Residue replacements in a minibinder against Siglec-7

The target was isoform 4 of sialic acid-binding Ig-like lectin 7 (Siglec-7).

Target sequence: MLLLLLLPLLWGRERVEGQKSNRKDYSLTMQSSVTVQEGMCVHVRCSFSYPVDSQTDSDPVHGYWFRAGNDISWKAPVATNNPAWAVQEETRDRFHLLGDPQTKNCTLSIRDARMSDAGRYFFRMEKGNIKWNYKYDQLSVNVTG

Starting minibinder: QSKAARIKYYAQLFKQQLQLNKDEQNDEEPKSPAALFAEAVKKVGGDPEAVKALAEVLKEFQQ

Folding the sequences together gives this model.
Amino acid sequence: MLLLLLLPLLWGRERVEGQKSNRKDYSLTMQSSVTVQEGMCVHVRCSFSYPVDSQTDSDPVHGYWFRAGNDISWKAPVATNNPAWAVQEETRDRFHLLGDPQTKNCTLSIRDARMSDAGRYFFRMEKGNIKWNYKYDQLSVNVTG
Amino acid sequence: QSKAARIKYYAQLFKQQLQLNKDEQNDEEPKSPAALFAEAVKKVGGDPEAVKALAEVLKEFQQ
């Protein structure tokens, strides 16, 4: 029990010095799960924080929603505000990053929900050299028939 | 969509994969670029034209 609780803290503490950050400065607030009927739409409110760095002050903030888990599919986002990135075809034009990451908003919109959308998702942010996966604050999406 | 468009899409996905792997965070065991390439080749079914495009992405990434 105690050893398992220490492992997440060790991971956070061992981040590369060049990032000049630690886990406690990154937080994300969102419900842990959402249930949506097949074919229907849902918005999941989400906000996040990251450390302020004067060296990156002018850099745009990009957000990405990723399907969590296994190694079968490509690691492409299901939604992003970065037009340079390709998204997963399966969720294209149905998952939208509704929140503007520039205002620390990660609100996710799911439209025309499909049974295959069920699963876990996490948010990633990038601002210049600041990059973070909010893997401890994942969203479970449940889809009903 | 055309085969050329699908290959360009796969090459873009592989490029994204390499970038995410380079940006280590919370990952204990990042894969080497070569391991990611091998996985990408499997995902495209070994199609020679797609493999060539993936190889070019890998070459550019390592420069």
């Amino acid at each position: 029990m105690l050893l398992l609780l220490l492992l997440p803290l060790l991971w956070g503490r061992e981040r590369v010095e060049g990032q000049k950050s630690n886990r406690k400065d990154y937080s994300l607030t969102m419900q842990s799960s959402v249930t949506v009927q097949e074919g229907m739409c849902v918005h999941v409110r989400c906000s996040f924080s990251y450390p302020v760095d004067s060296q990156t002050d002018s850099d745009p903030v990009h957000g990405y929603w990723f399907r969590a888990g296994n190694d079968i599919s490509w690691k492409a986002p299901v939604a992003t505000n970065n037009p340079a990135w390709a998204v997963q075809e399966e969720t294209r034009d149905r998952f939208h990053l509704l929140g503007d990451p520039q205002t620390k908003n990660c609100t996710l919109s799911i439209r025309d929900a499909r049974m295959s959308d069920a699963g876990r998702y996490f948010f990633r942010m990038e601002k210049g050299n600041i990059k973070w996966n909010y893997k401890y604050d994942q969203l479970s999406v449940n889809v009903t028939g | 969509q055309s085969k050329a468009a699908r290959i360009k899409y796969y090459a873009q996905l592989f490029k994204q994969q390499l970038q995410l792997n380079k940006d280590e965070q919370n990952d204990e065991e990042p894969k080497s670029p070569a391991a990611l390439f091998a996985e990408a080749v499997k995902k495209v079914g070994g199609d020679p034209e797609a493999v060539k495009a993936l190889a070019e992405v890998l070459k550019e990434f390592q420069q």

Every structure and binding outcome here was computed, with nothing measured experimentally.

1. The first mutant had methionine in place of the binder's Leu13, isoleucine in place of Gln16, aspartate in place of Asn26 and valine in place of Ala40. Leu13 and Ala40 had rested on the target's Trp74, Gln16 had contacted its Trp85 and hydrogen-bonded to its Ala86 backbone, and Asn26 had bonded to its Asn133 backbone. Predicted binding was far weaker, so the starting design remained the parent. No reliable complex emerged. Isoleucine lacks glutamine's hydrogen-bonding amide, but that was only one possible cause.

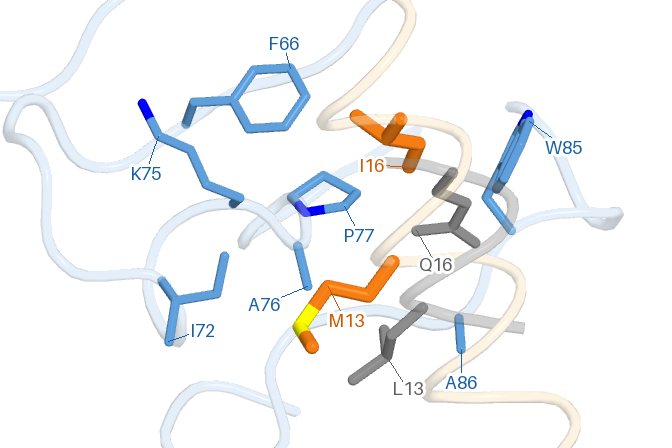
Isoleucine in place of Gln16 and methionine in place of Leu13 near the target's Lys75, Trp85 and Ala86, with old side chains gray, new ones orange and target residues blue. These views use one predicted model apiece and draw its polar contacts as dashes; the text goes by what most predictions agree on, which may be fewer bonds.

2. Methionine in place of Gln16 was paired with tyrosine in place of Leu20, which had lain against the target's Phe66, Trp85 and Arg124. Predicted affinity decreased sharply, and the binder's position became uncertain. Losing the amide or crowding that patch with a ring could each have been responsible.

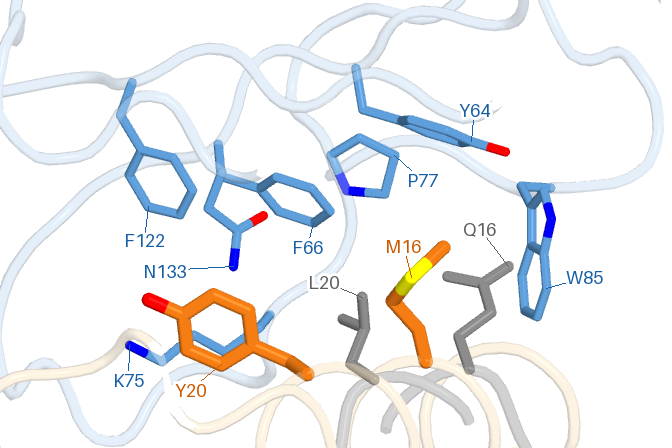
Methionine in place of Gln16 and tyrosine in place of Leu20, with the target's Phe66, Lys75 and Trp85.

3. Aspartate in place of Glu28 and phenylalanine in place of Leu54 changed a loop residue and a third-helix residue, neither in consistent contact with the target. The pair was predicted to be harmless but no improvement, and was not kept. Phe54 and the binder's Gln17 both reached the target's Trp74, so extra contact there did not necessarily help.

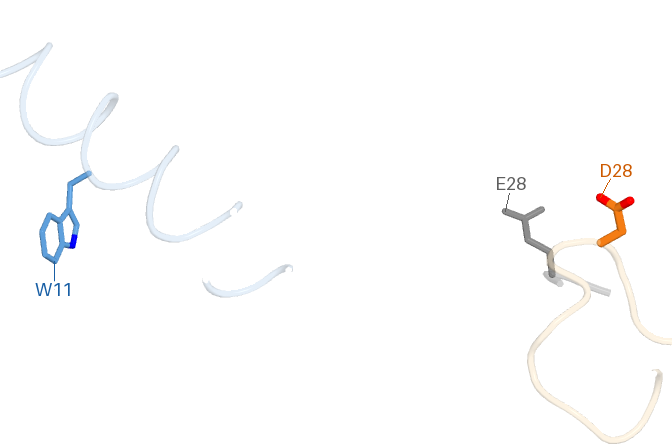
Aspartate in place of Glu28, with the target's Trp11.

4. This mutant carried leucine in place of Gln1, methionine in place of Gln12, aspartate in place of Glu28 and phenylalanine in place of Lys43. On the target, Gln1 had grazed Glu89, Gln12 had hydrogen-bonded to the Ala84 backbone, and Lys43 had bonded to the Ser73 backbone beside its contact with Trp74. It was expected to be a much weaker binder and could not be placed reliably. Asp28 had been tolerated earlier, which suggested that the trouble lay among the hydrophobic replacements.

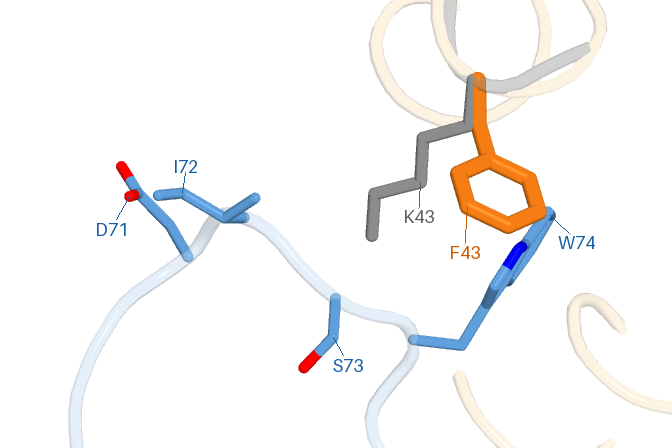
Phenylalanine in place of Lys43, overlaid on the parent's pose beside the target's Asp71, Ile72, Ser73 and Trp74.

5. Next came glycine in place of Leu13, aspartate in place of both Glu24 and Ala40, and histidine in place of Lys43. Glu24 had no lasting partner, while the others had touched the target's Trp74. The set was predicted to be very harmful, leaving no dependable complex. Glycine may have loosened the first helix, and aspartate may have been a poor neighbor for the aromatic ring.

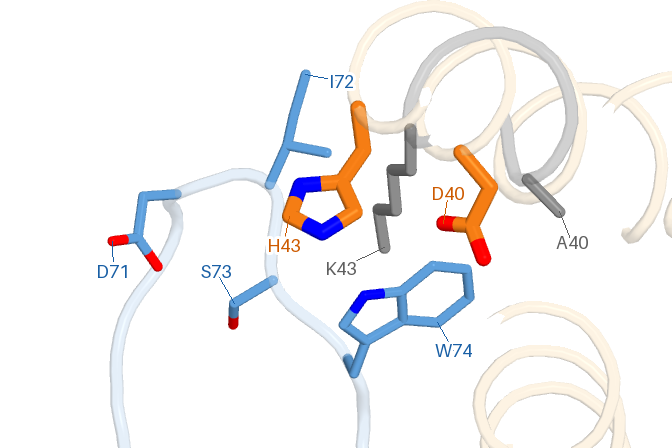
Histidine in place of Lys43 and aspartate in place of Ala40, near the target's Asp71, Ile72, Ser73 and Trp74.

6. Glutamine in place of Asn26 lengthened the loop residue that had hydrogen-bonded to the target's Asn133 backbone. Predicted affinity increased, and this mutant became the parent. Gln26 kept that bond, added hydrogen bonding to Asn133, and settled against it and the neighboring Trp132, which the binder's Gln25 released. The extra methylene probably gave the same amide a better reach.

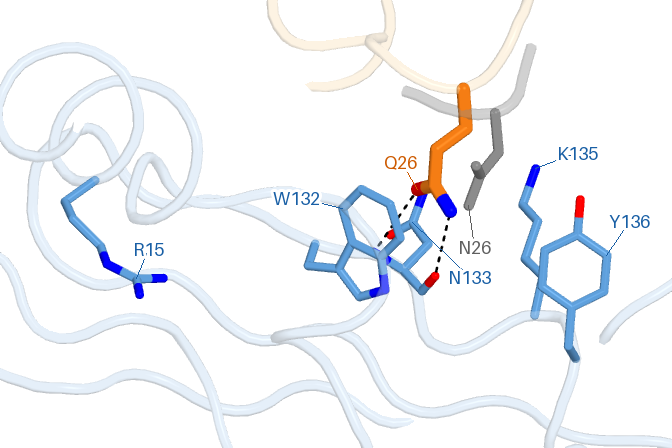
Glutamine in place of Asn26, with the target's Trp132, Asn133 and Lys135.

7. The first helix received phenylalanine in place of Tyr10, methionine in place of both Leu13 and Gln16, and proline in place of Asp23. Tyr10 and Leu13 had touched the target's Trp74, Gln16 its Trp85 and Ala86, and Asp23 had formed salt bridges with its Arg124 and Lys131. Predicted binding was much weaker, with no trustworthy pose. Removing both the amide and the acid plausibly cost the helix its polar anchors.

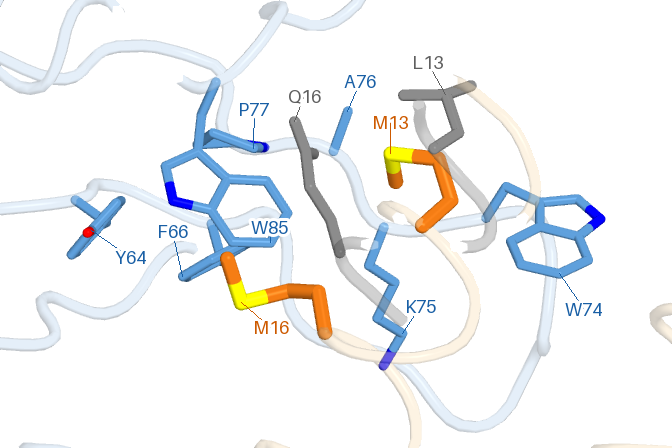
Methionine in place of Gln16 and Leu13, near the target's Trp74, Lys75 and Trp85.

8. Proline in place of Ala40 altered the second helix where it met the target's Trp74. This replacement was predicted to be harmful. Pro40 only brushed the target's Ile72. The binder's Tyr9 and Lys43 lost hydrogen bonds to the target backbone, and its Glu39 approached the target's like-charged Asp71. Proline probably distorted the helix, and new bonds from Gln16 and Glu24 to the target's Lys75 and Lys135, respectively, did not compensate.

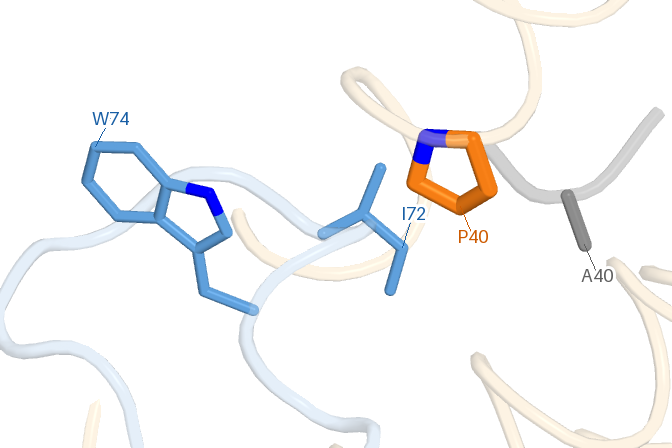
Proline in place of Ala40, beside the target's Ile72 and Trp74.

9. Tryptophan in place of Tyr9 accompanied glutamine in place of Asp23. Tyr9 had lain on the target's Ala86 and Glu89 and hydrogen-bonded to its backbone at Val87 and Glu89, while Asp23 had paired with its Arg124 and Lys131. Predicted affinity decreased greatly. Trp9 retained only the Ala86 contact, Gln23 had no stable partner, and the binder's Lys43 lost its backbone bond. The missing hydroxyl and the missing charge were both likely contributors.

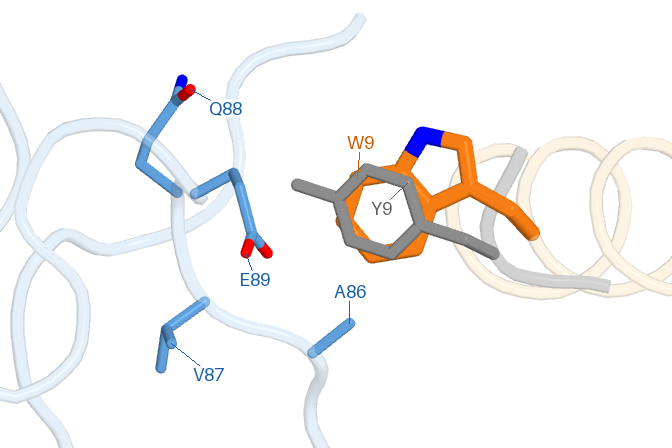
Tryptophan in place of Tyr9, with the target's Ala86, Val87, Gln88 and Glu89.

10. Another mutant combined isoleucine in place of both Gln12 and Leu20, histidine in place of Asp23 and arginine in place of Lys43. In order, the old residues had engaged the target's Ala84 backbone, its Phe66 and Trp85 patch, its Arg124 and Lys131, and its Ser73 and Trp74. A far weaker binder was expected, and no convincing complex formed. Histidine could not supply the acid's salt bridges, though its effect was not isolated.

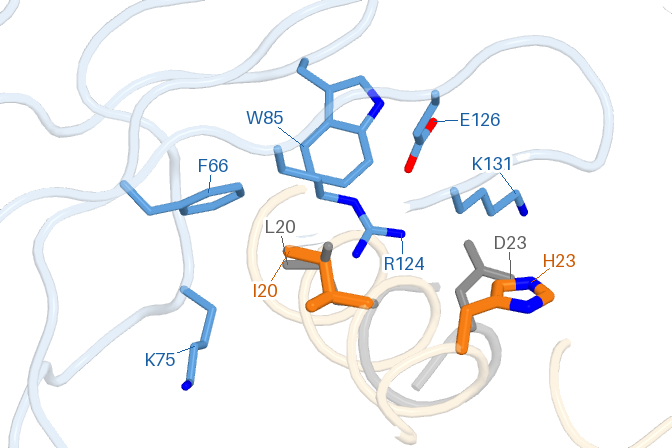
Isoleucine in place of Leu20 and histidine in place of Asp23, with the target's Phe66, Trp85, Arg124 and Lys131.

11. The sole replacement here was threonine in place of Arg6, which had formed a salt bridge with the target's Glu89. Predicted binding was far weaker. Thr6 made no lasting contact, and the binder's Tyr9 lost its bond to the Glu89 backbone. Farther away, Asp23 and Gln26 lost packing against the target's Lys131 and Trp132, respectively, while Gln25 gained contact with its Asn133. Arginine may have steadied the whole helix, and threonine also favors helices less.

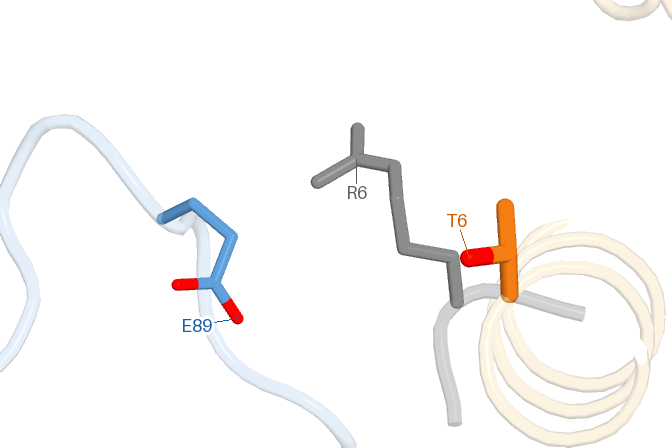
Threonine in place of Arg6, with the target's Glu89.

12. Lysine in place of Gln17 and leucine in place of Ala40 changed residues that had touched the target's Lys75 and Trp74, respectively. Together they were predicted to be highly harmful, and the pose was unresolved. Repulsion between the lysines or excess bulk at position 40 could have explained it.

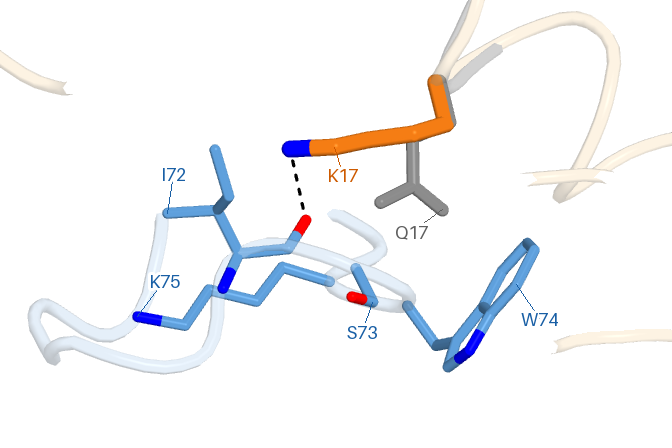
Lysine in place of Gln17, near the target's Ile72, Trp74 and Lys75.

13. Valine in place of Leu13 came with glycine in place of Asp27, lysine in place of Pro30 and alanine in place of Pro33. Only Leu13 had consistently touched the target, at Trp74. The set was predicted to be helpful, and all of it passed into the new parent. Val13 contacted the target's Trp74, Lys75 and Ala76. The binder's Gln12 gained packing on the target's Ala86 and Gln16 a bond to its Lys75 backbone, although Tyr9, Gln26 and Lys43 gave up some hydrogen bonding. A compact hydrophobic side chain may have let the helix sit closer, but the other replacements could also have contributed.

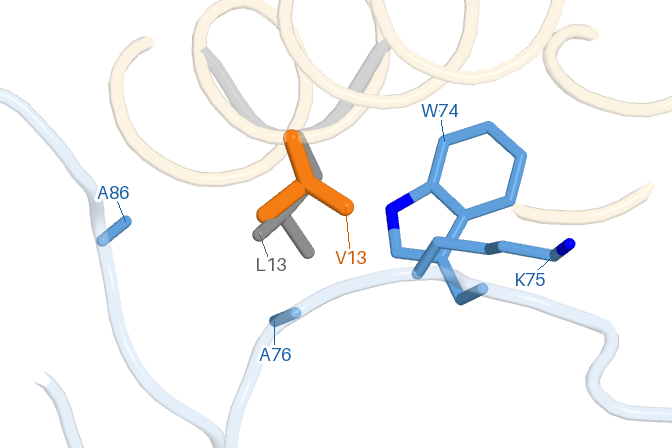
Valine in place of Leu13, with the target's Trp74, Lys75, Ala76 and Ala86.

14. Phenylalanine in place of Leu20 put a ring where leucine had met the target's Phe66, Lys75, Trp85 and Arg124. Predicted affinity decreased. Phe20 reached the target's Phe122 but lost Trp85. The binder's Gln12 slipped off the target's Ala86, while Gln26 gained its Lys135. The site seemed to prefer leucine's shape, consistent with the earlier tyrosine and isoleucine mutants.

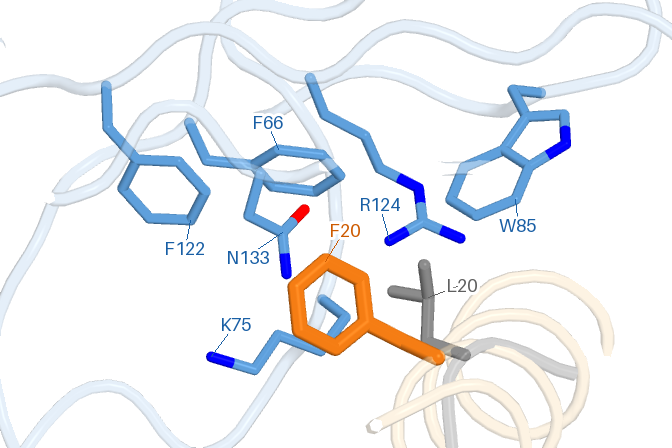
Phenylalanine in place of Leu20, among the target's Phe66, Lys75, Trp85, Phe122 and Arg124.

15. Methionine in place of Gln12, leucine in place of both Gln25 and Glu39, and phenylalanine in place of Lys43 were tried together. Gln12 and Gln25 had hydrogen-bonded to the target's backbone at Ala84 and Lys131, respectively, Lys43 had touched its Trp74, and Glu39 had no regular partner. This mutant was expected to be a much weaker binder and lacked a credible pose. The hydrophobic side chains probably could not make up for the backbone bonds.

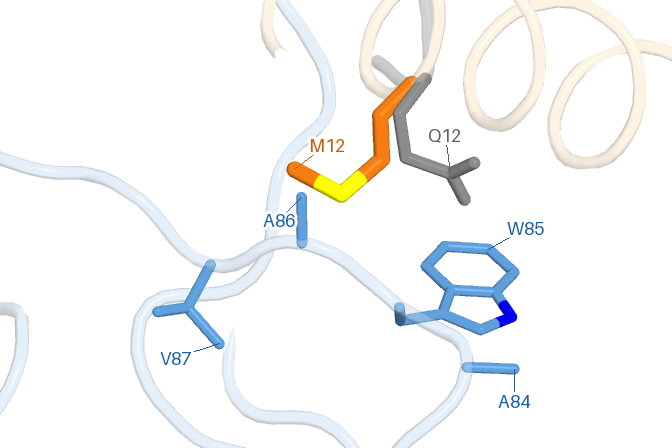
Methionine in place of Gln12, overlaid on the parent's pose near the target's Ala84, Trp85 and Ala86.

16. Arginine in place of Tyr10 was combined with isoleucine in place of Gln17. Tyr10 had rested on the target's Trp74, while Gln17 had only skimmed it and Ser73. Predicted binding was stronger, making this the parent. Arg10 had no consistent contact, but Ile17 nestled against the target's Ile72 and Lys75, and the binder's Glu39 also reached Ile72. Hydrophobic packing by Ile17 was a likely reason, though neither replacement was tested alone.

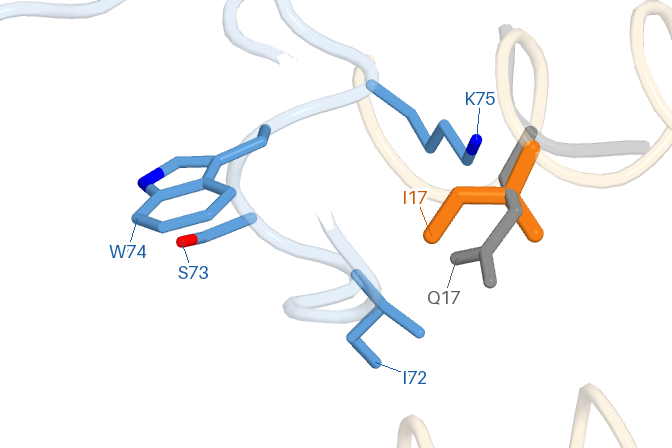
Isoleucine in place of Gln17, with the target's Ile72, Ser73, Trp74 and Lys75.

17. Asparagine in place of Lys43 changed a residue that by then formed a salt bridge with the target's Asp71 and touched its Ile72. Predicted affinity was essentially unchanged, and the parent was retained. Asn43 kept the Ile72 contact without the salt bridge, while the binder's Glu39 lost hold of Ile72. That charge pair apparently added little.

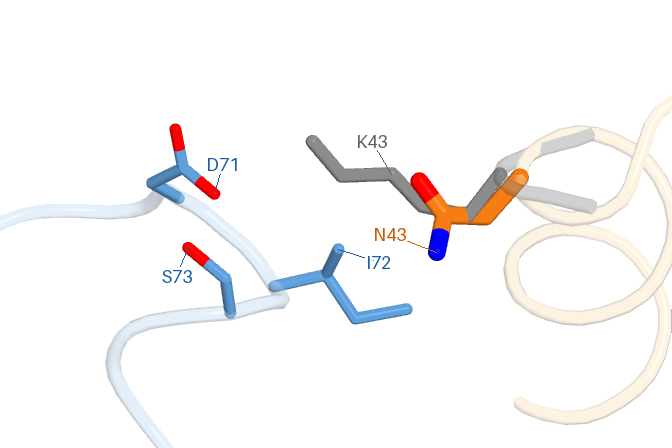
Asparagine in place of Lys43, beside the target's Asp71, Ile72 and Ser73.

The best design was mutant 16, carrying Arg10, Val13, Ile17, Gln26, Gly27, Lys30 and Ala33. Its interface was modelled with confidence, and its predicted binding was far stronger than that of the starting design.

Final sequence: QSKAARIKYRAQVFKQILQLNKDEQQGEEKKSAAALFAEAVKKVGGDPEAVKALAEVLKEFQQ

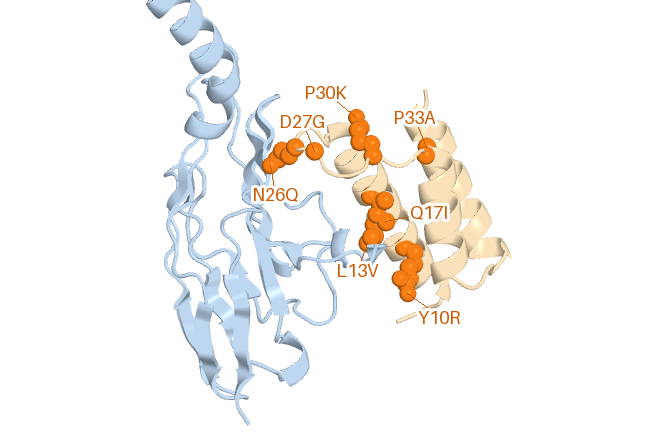
The final complex, with the target pale blue, the binder pale orange and side chains that differ from the start as orange spheres.

Overall, the predictions favored an interface carried by the binder's first helix and the following loop. Compact aliphatic side chains suited the middle: Val13 on the target's Ala76, Ile17 on its Ile72 and Lys75, and Leu20 on its Phe66, Lys75, Trp85 and Arg124. Packing on the target's Trp74, prominent at first, was absent from the final model.

Around that core, the predictions favored polar groups meeting the target's backbone: Tyr9 at Val87, Gln12 at Ala84, Gln16 at Lys75 and Ala86, and Gln26 at Asn133. They also favored an acid at binder position 23, facing the target's Arg124 and Lys131 despite its nearby Glu126. Evidence for binder positions 9, 12, 16 and 23 came only from combined replacements. Arg6 was preferred to threonine when tested alone, although its salt bridge did not persist in the final model, and position 43 tolerated a neutral amide.

The clearest things to avoid were threonine at 6, an aromatic ring at 20 and proline at 40, where no mutant that replaced alanine fared well. Every mutant that traded Gln12 or Gln16 for a hydrophobic residue, or removed the charge of Asp23, also had far weaker predicted binding.